# Shaping a minibinder against FbiB

The target was FbiB, a bifunctional protein of coenzyme F420 biosynthesis, and the sequence used may represent a single domain. The binder was a helical minibinder of 70 residues.

Target sequence: MTDSKKIIENETVRTILTRRSVRQYTADSLSDDEILTLMECARFAPSGLNNQPWRYILIQNAETKQQLSGLTHYAEIVKTAPLLIAGFLDISASYHREKDIAALGAGFENILLAAHSMNLGAVWLGEILKNKDQVSEILATPDSYELMAVIAVGRLEKQEAVSGNERTDRKNLDEIIFWEKYSDK

Starting binder: GDDDDDDADEAEFLAVQRVFREAAAEGRDVEDPTAEAGLRRLMNSRNPDIRDIAERLYAIVLKQKRRRQQ

Co-folded model of the target and the binder:
Amino acid sequence: MTDSKKIIENETVRTILTRRSVRQYTADSLSDDEILTLMECARFAPSGLNNQPWRYILIQNAETKQQLSGLTHYAEIVKTAPLLIAGFLDISASYHREKDIAALGAGFENILLAAHSMNLGAVWLGEILKNKDQVSEILATPDSYELMAVIAVGRLEKQEAVSGNERTDRKNLDEIIFWEKYSDK
Amino acid sequence: GDDDDDDADEAEFLAVQRVFREAAAEGRDVEDPTAEAGLRRLMNSRNPDIRDIAERLYAIVLKQKRRRQQ
């Protein structure tokens, strides 16, 4: 018998390890319960002083999606996703920029994991941030809101639902983990 | 002492942020001269996190002024 290192498995760990960016969706709308569940999960992300610096605009309107699609190289994802979630840092609720941005990231990841657990597909779109001011104008946000991401969410196409592709593009753990100090020798 | 200055900066910072949140909720610009003066002081705070955020908030005030001149 050879010893093997084994990842502890439970429903949460499986959801995290199997989550994939999904960029193709059916045209079907999400239900109100699905949308509420995604946003409840986002709301429960941690923040440094419980300052909850995140603000979200939920977008389903085709004309709004068309306007936003002109601001990114990923126009097809933006046009075809039944739901877009634009996530903003509220600078007027911020106490520490780096920590607050990290908190939004936790909220975004919660949305991605929740979507995956409900058999929805999602992707985090960051390239659109090059046009964050134009996004804010289209969405009429206060000047104190700073766009940090757009999450696209939709129902899986049939072929996506059965895909279980192994991910091989991750760095090995020994490349990203160092015990006690960076230099352990 | 120096710790008292940090507490005053934090209190002024929170007060200025409240002005911005109230203005946003009402769909209006920040035109409060006390808040603007507070931002100029906070941009010299010994706390680098307060300085950074105050600079960003002050840039908003300036952007709003430019927009009104158009």

The site lay mainly on two target loops, Ile91 to His96 and Pro142 to Ser144, with the helical residues Arg97 and Asp133 alongside. The binder faced it with helices 1 and 3. Each step mutated the current lead, meaning the best design up to that point, and was judged against it. All structures and effects on binding were computed, not measured.

## Helices 1 and 3 against the two loops

The first step was Ala24Arg, in helix 1, and the predicted interaction with the target suffered badly. Ala24 had rested against the target's Pro142, whereas the arginine variant could not be placed on the target with confidence. A long, charged side chain probably did not fit where a methyl group had sufficed. The starting design remained the current lead.

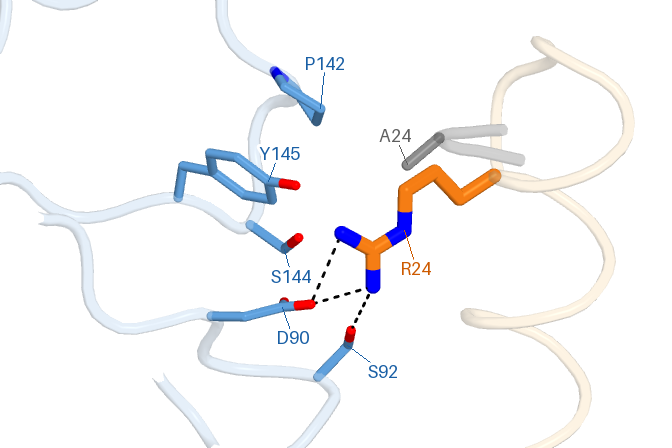
Ala24Arg, with the old side chain in gray, the new one in orange, and target residues including Ser92, Pro142 and Ser144 in blue. The close-ups each come from a single predicted structure, whose polar contacts are dashed; the text follows the consensus of the predictions, so the two can differ.

With Gln64Phe, in helix 3, affinity was expected to fall sharply. Gln64 had lain against the target's Asp143 and hydrogen-bonded to it, and the mutant gave no reliable bound model. A phenyl ring cannot replace an amide as a donor to a carboxylate, which may explain the loss.

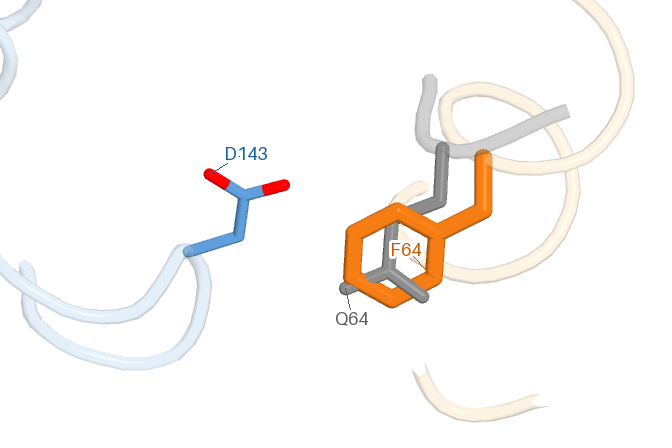
Gln64Phe beside the target's Asp143.

Relative to the current lead, Gln17Met in helix 1 greatly lowered predicted affinity. Gln17 had hydrogen-bonded to the backbone of the target's Ile91 and Ser94 while leaning on Ser92. With methionine, the binder's placement became uncertain. The two side chains are similar in size, so the missing amide was the likely cause: exposed loop backbone needs polar partners.

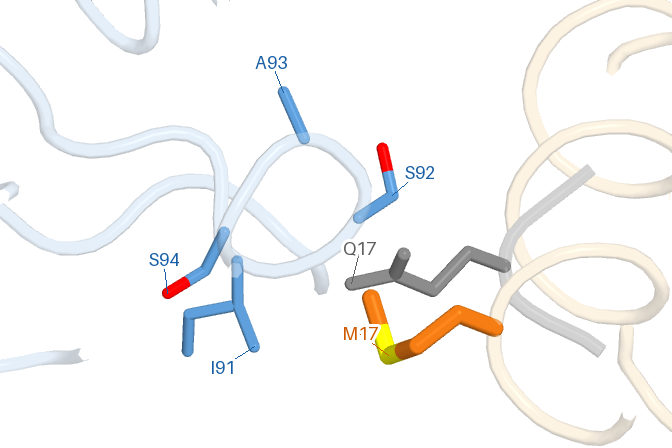
Gln17Met at the target's Ile91, Ser92, Ala93 and Ser94.

Arg67Ile, in helix 3, was a probable impairment. Arg67 had formed a salt bridge with the target's Asp143, while the shorter, uncharged isoleucine made no lasting contact. The penalty was smaller than for Gln64Phe, suggesting that this charge pair supported the interface without being indispensable.

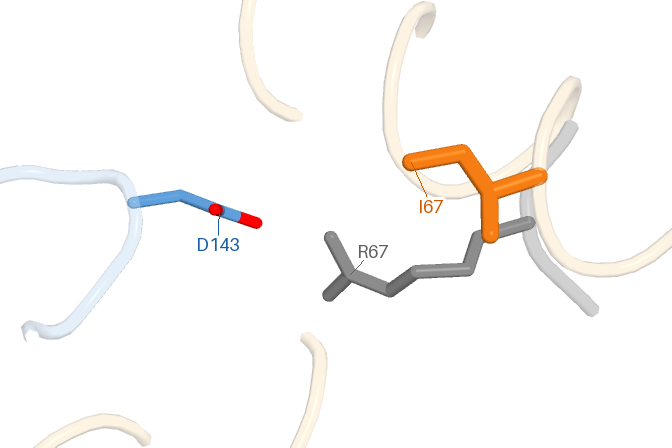
Arg67Ile near the target's Asp143.

Predicted affinity for Phe20Thr, in helix 1, was severely compromised. Phe20 had only grazed the target's Ser92, yet no convincing complex emerged with threonine. So light a contact did not explain the result. The ring may have braced the binder's own helices, and threonine is also a poor helix former.

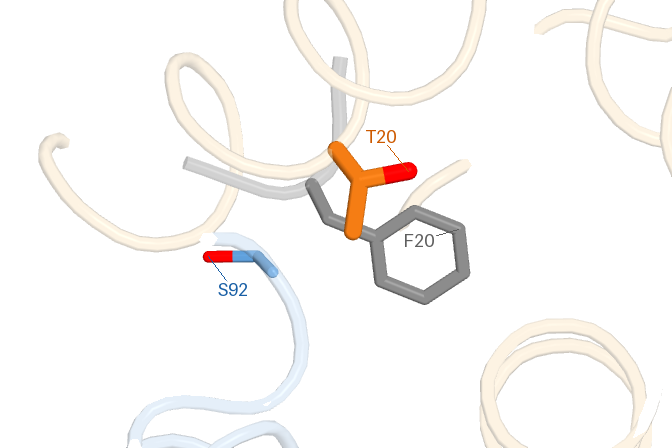
Phe20Thr next to the target's Ser92.

The next step combined Ala24Met in helix 1 with Lys63Tyr in helix 3, and the modelled interaction suffered. Met24 kept alanine's contact with the target's Pro142 and also reached Asp143 and Ser144. Tyr63 settled against the target's Asp143, where lysine had only brushed that residue and Asp133. Meanwhile, the binder's Gln17 lost its hydrogen bond to the target's Ile91 backbone. The added bulk may have shifted the binder, though neither mutation could be blamed alone.

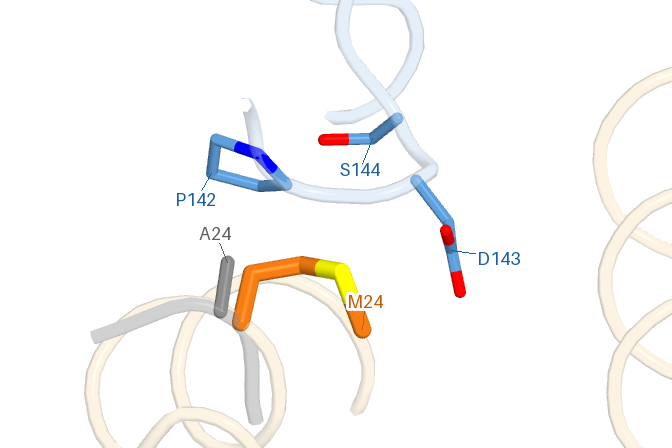
Ala24Met with the target's Pro142, Asp143 and Ser144.

With Ile60Phe, in helix 3, affinity was predicted to decrease steeply. Ile60 had nestled against the target's Asp143 and Ser144, but the phenylalanine variant had no well-defined position on the target. The side chain stayed hydrophobic, so its greater size or flat shape was probably at fault.

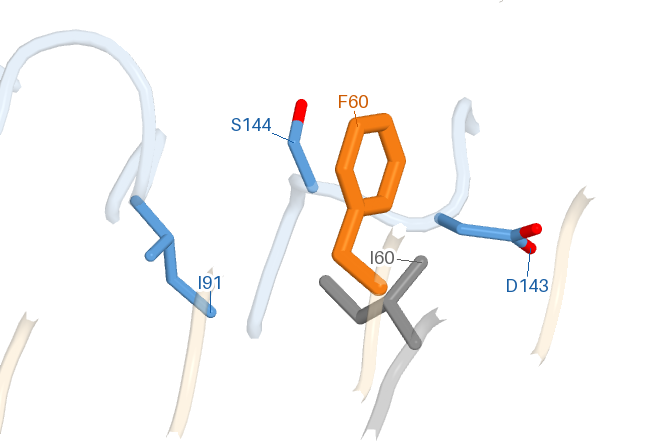
Ile60Phe among the target's Ile91, Asp143 and Ser144.

Against the current lead, Arg67Tyr lowered computed affinity. The salt bridge to the target's Asp143 disappeared, and tyrosine found no stable partner despite its hydroxyl group. Together with Arg67Ile, this suggested that the position needed arginine's positive charge and reach.

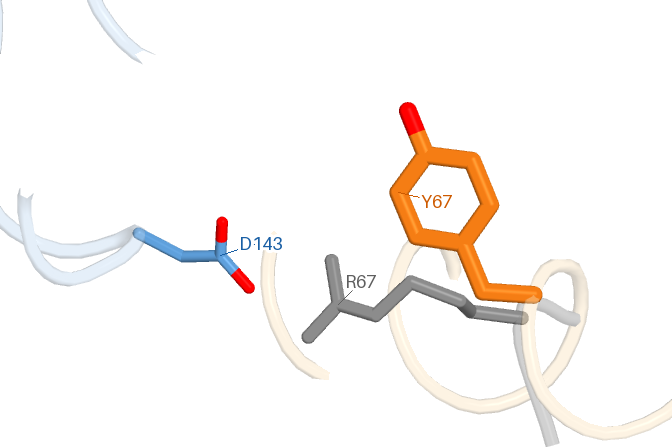
Arg67Tyr and the target's Asp143.

## Along the target's Ser92 loop

Phe13Ser with Arg21His, both in helix 1, amounted to a probable impairment. Phe13 had lightly touched the target's Ser94, and serine made no consistent contact. Arg21 had lain along the target's Ser92 and hydrogen-bonded to its backbone, whereas histidine merely skimmed Asp90 and Ser92. The lost bond was a plausible cause, but this step did not separate the mutations.

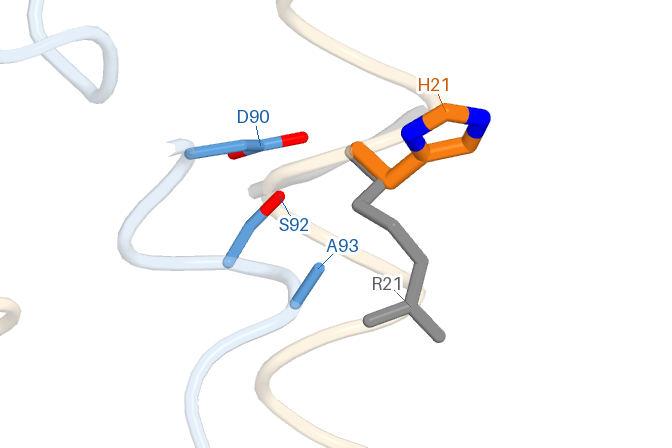
Arg21His near the target's Asp90, Ser92 and Ala93.

Predicted affinity for Arg21Tyr alone was compromised. Tyrosine made only glancing contact with the target's Arg55, Asp90 and Ser92, and the bond to the Ser92 backbone was again absent. A flexible arginine could apparently bring a donor to that backbone in a way that neither ring could.

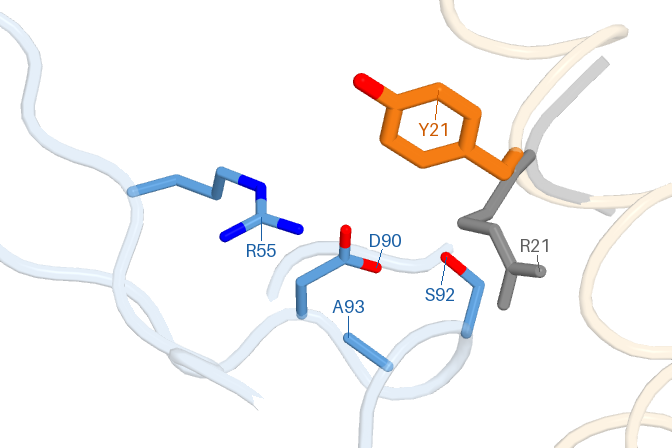
Arg21Tyr with the target's Arg55, Asp90, Ser92 and Ala93.

For Ile53Phe, in helix 3, the computed interaction suffered heavily. Ile53 had fitted against the target's Ser94 and Tyr95, and the mutant yielded no trustworthy bound arrangement. As at position 60, an aromatic ring seemed too bulky for a space that suited isoleucine. No mutation had been kept up to this point.

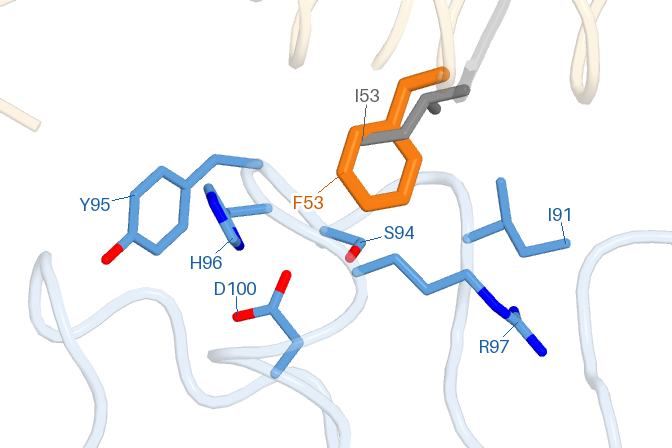
Ile53Phe amid target residues including Ser94, Tyr95, His96 and Arg97.

## The rim and the binder's amino terminus

With Lys63Leu, affinity was expected to stay about the same. Lysine had made marginal contact with the target's Asp133 and Asp143, and leucine still just reached Asp143. Unlike Arg67, this lysine had formed no salt bridge, which may be why its charge was dispensable. The mutation was not kept.

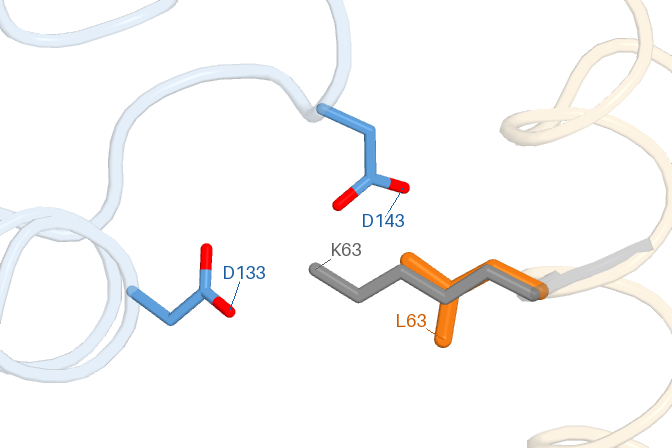
Lys63Leu near the target's Asp133 and Asp143.

Compared with the current lead, Asp7Ala in helix 1 raised predicted affinity. Neither residue contacted the target persistently, so direct contacts offered no explanation. Alanine may have steadied the helix, or removing a charge from this acidic stretch may have eased repulsion from a target that was itself acidic overall. This variant became the current lead.

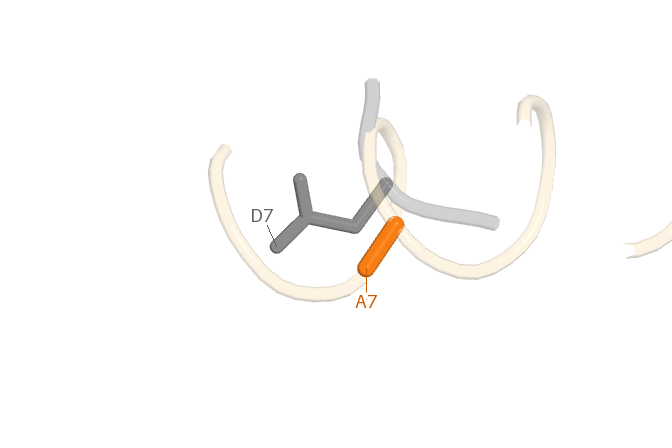
Asp7Ala, with no target residue close enough to be drawn.

Phe13Leu, made on that new background, was a probable wash. The faint contact with the target's Ser94 vanished, as did a hydrogen bond that the binder's Gln17 made to the target's Ser92 backbone in the current lead. Neither appeared essential, and Phe13 was retained.

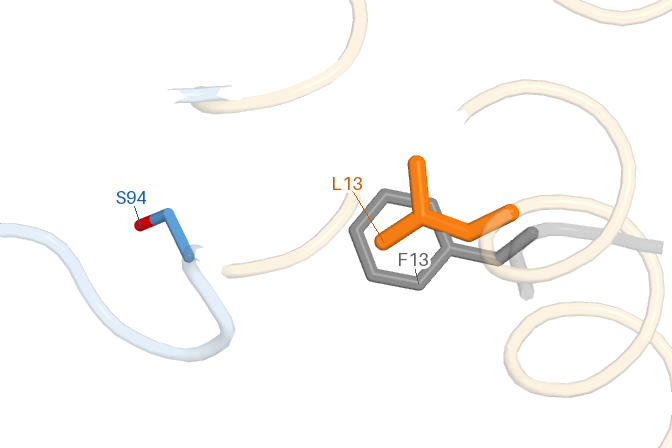
Phe13Leu beside the target's Ser94.

Predicted affinity for Asp49Asn, in helix 3, was improved. In the current lead, Asp49 had both touched the target's His96 and hydrogen-bonded to it, while asparagine kept only the packing. The contacts therefore did not account for the gain. Shedding a negative charge while preserving shape may have outweighed the bond. Asp49Asn was carried forward with Asp7Ala.

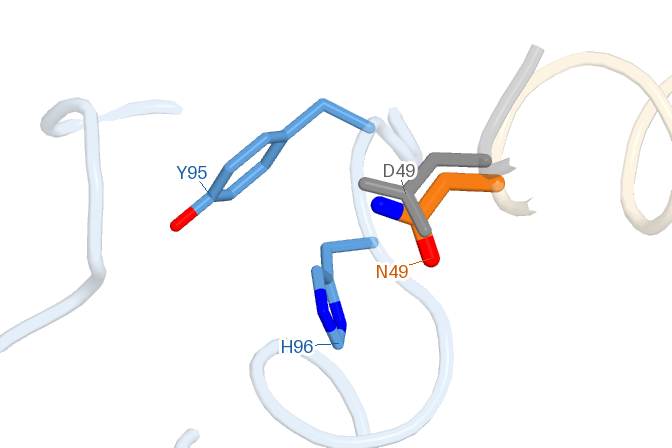
Asp49Asn at the target's Tyr95 and His96.

Asp2Ser, in the amino-terminal loop, came together with Glu10Lys in helix 1, and the modelled interaction benefited. Neither position held a steady contact with the target before or after. The pair made the binder less negative still, consistent with a long-range electrostatic effect, although each mutation's share was unknown. Both entered the current lead.

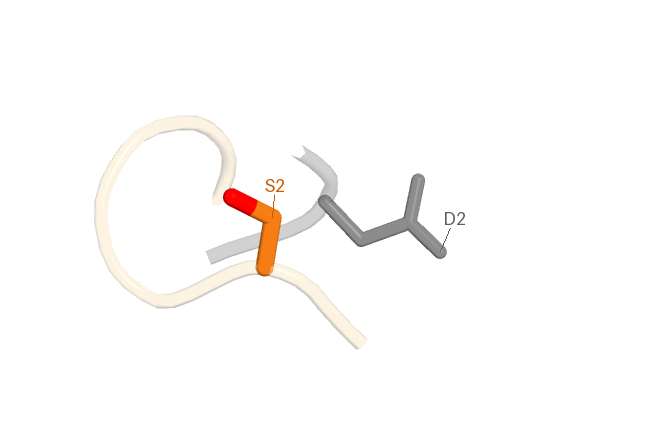
Asp2Ser, with no target residue near enough to appear.

With Asp6Leu, in helix 1, affinity was predicted to stay roughly level. Neither aspartate nor leucine engaged the target, and the mutation was dropped. Removing an acidic residue was thus not sufficient by itself, so any charge effect presumably depended on the position or the replacement.

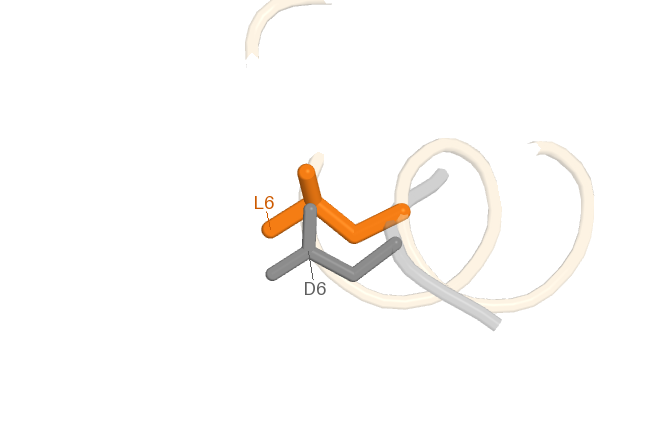
Asp6Leu, with no target residue in drawing range.

## Helix 3 at the target's Asp143 loop

With the current lead as the baseline, Ile60Gln greatly lowered predicted affinity. Isoleucine had sat against the target's Asp143 and Ser144. Glutamine still touched Asp143 and gained a hydrogen bond to its backbone, but no longer packed against Ser144. Taken with Ile60Phe, this suggested that the position needed a compact, nonpolar side chain, whose fit a new hydrogen bond could not replace. Ile60 stayed.

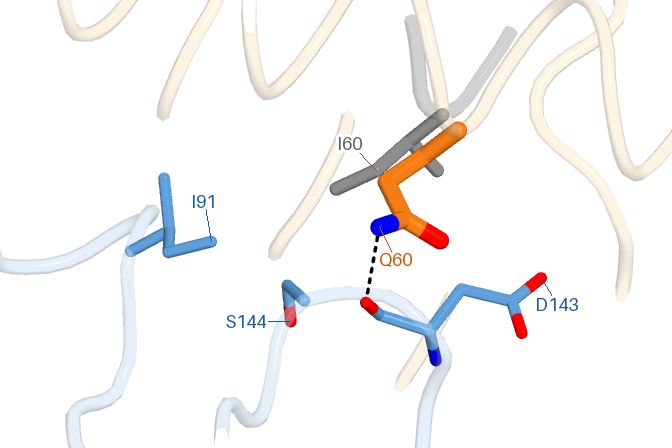
Ile60Gln among the target's Ile91, Asp143 and Ser144.

## The interface as a whole

The best design carried Asp2Ser, Asp7Ala, Glu10Lys and Asp49Asn. It was predicted to bind far better than the starting design, and its interface was modelled with confidence.

Final binder: GSDDDDAADKAEFLAVQRVFREAAAEGRDVEDPTAEAGLRRLMNSRNPNIRDIAERLYAIVLKQKRRRQQ

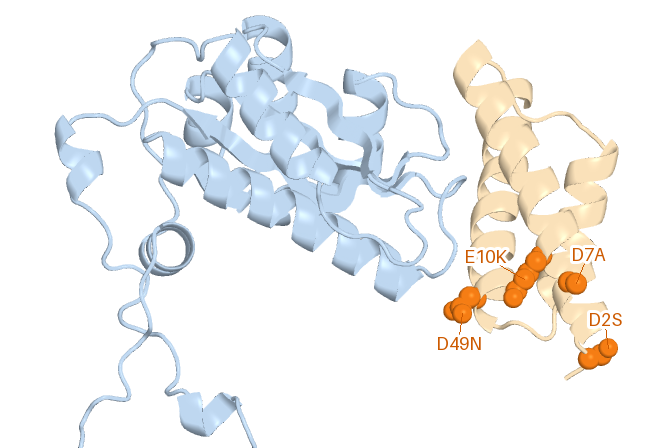
The final complex, with the target in pale blue, the binder in pale orange, and side chains that differ from the start as orange spheres.

The predictions favored a binder that met both target loops with well-placed polar groups. On helix 1, that meant an amide at position 17 and arginine at 21, bonding to the backbone of the target's Ser92 loop. On helix 3, it meant the hydrogen-bonding Gln64 and the positively charged Arg67, both directed at the target's Asp143.

Around these, the predictions favored close packing by modest side chains: alanine at 24 against the target's Pro142, and isoleucine at 53 and 60. The binder's Phe20 was worth keeping despite its slight contact, while its Leu57, which rested on the target's Ile91, went untested. Positions 13 and 63 tolerated leucine.

The predicted gains came with less negative charge, through a neutral amide at 49 beside the target's His96 and the replacement of some acidic residues near the binder's amino terminus. The changes to avoid were aromatic rings at 53, 60 or 64, a long side chain at 24, a polar one at 60, and any substitution that gave up the polar interactions of positions 17, 21, 64 or 67.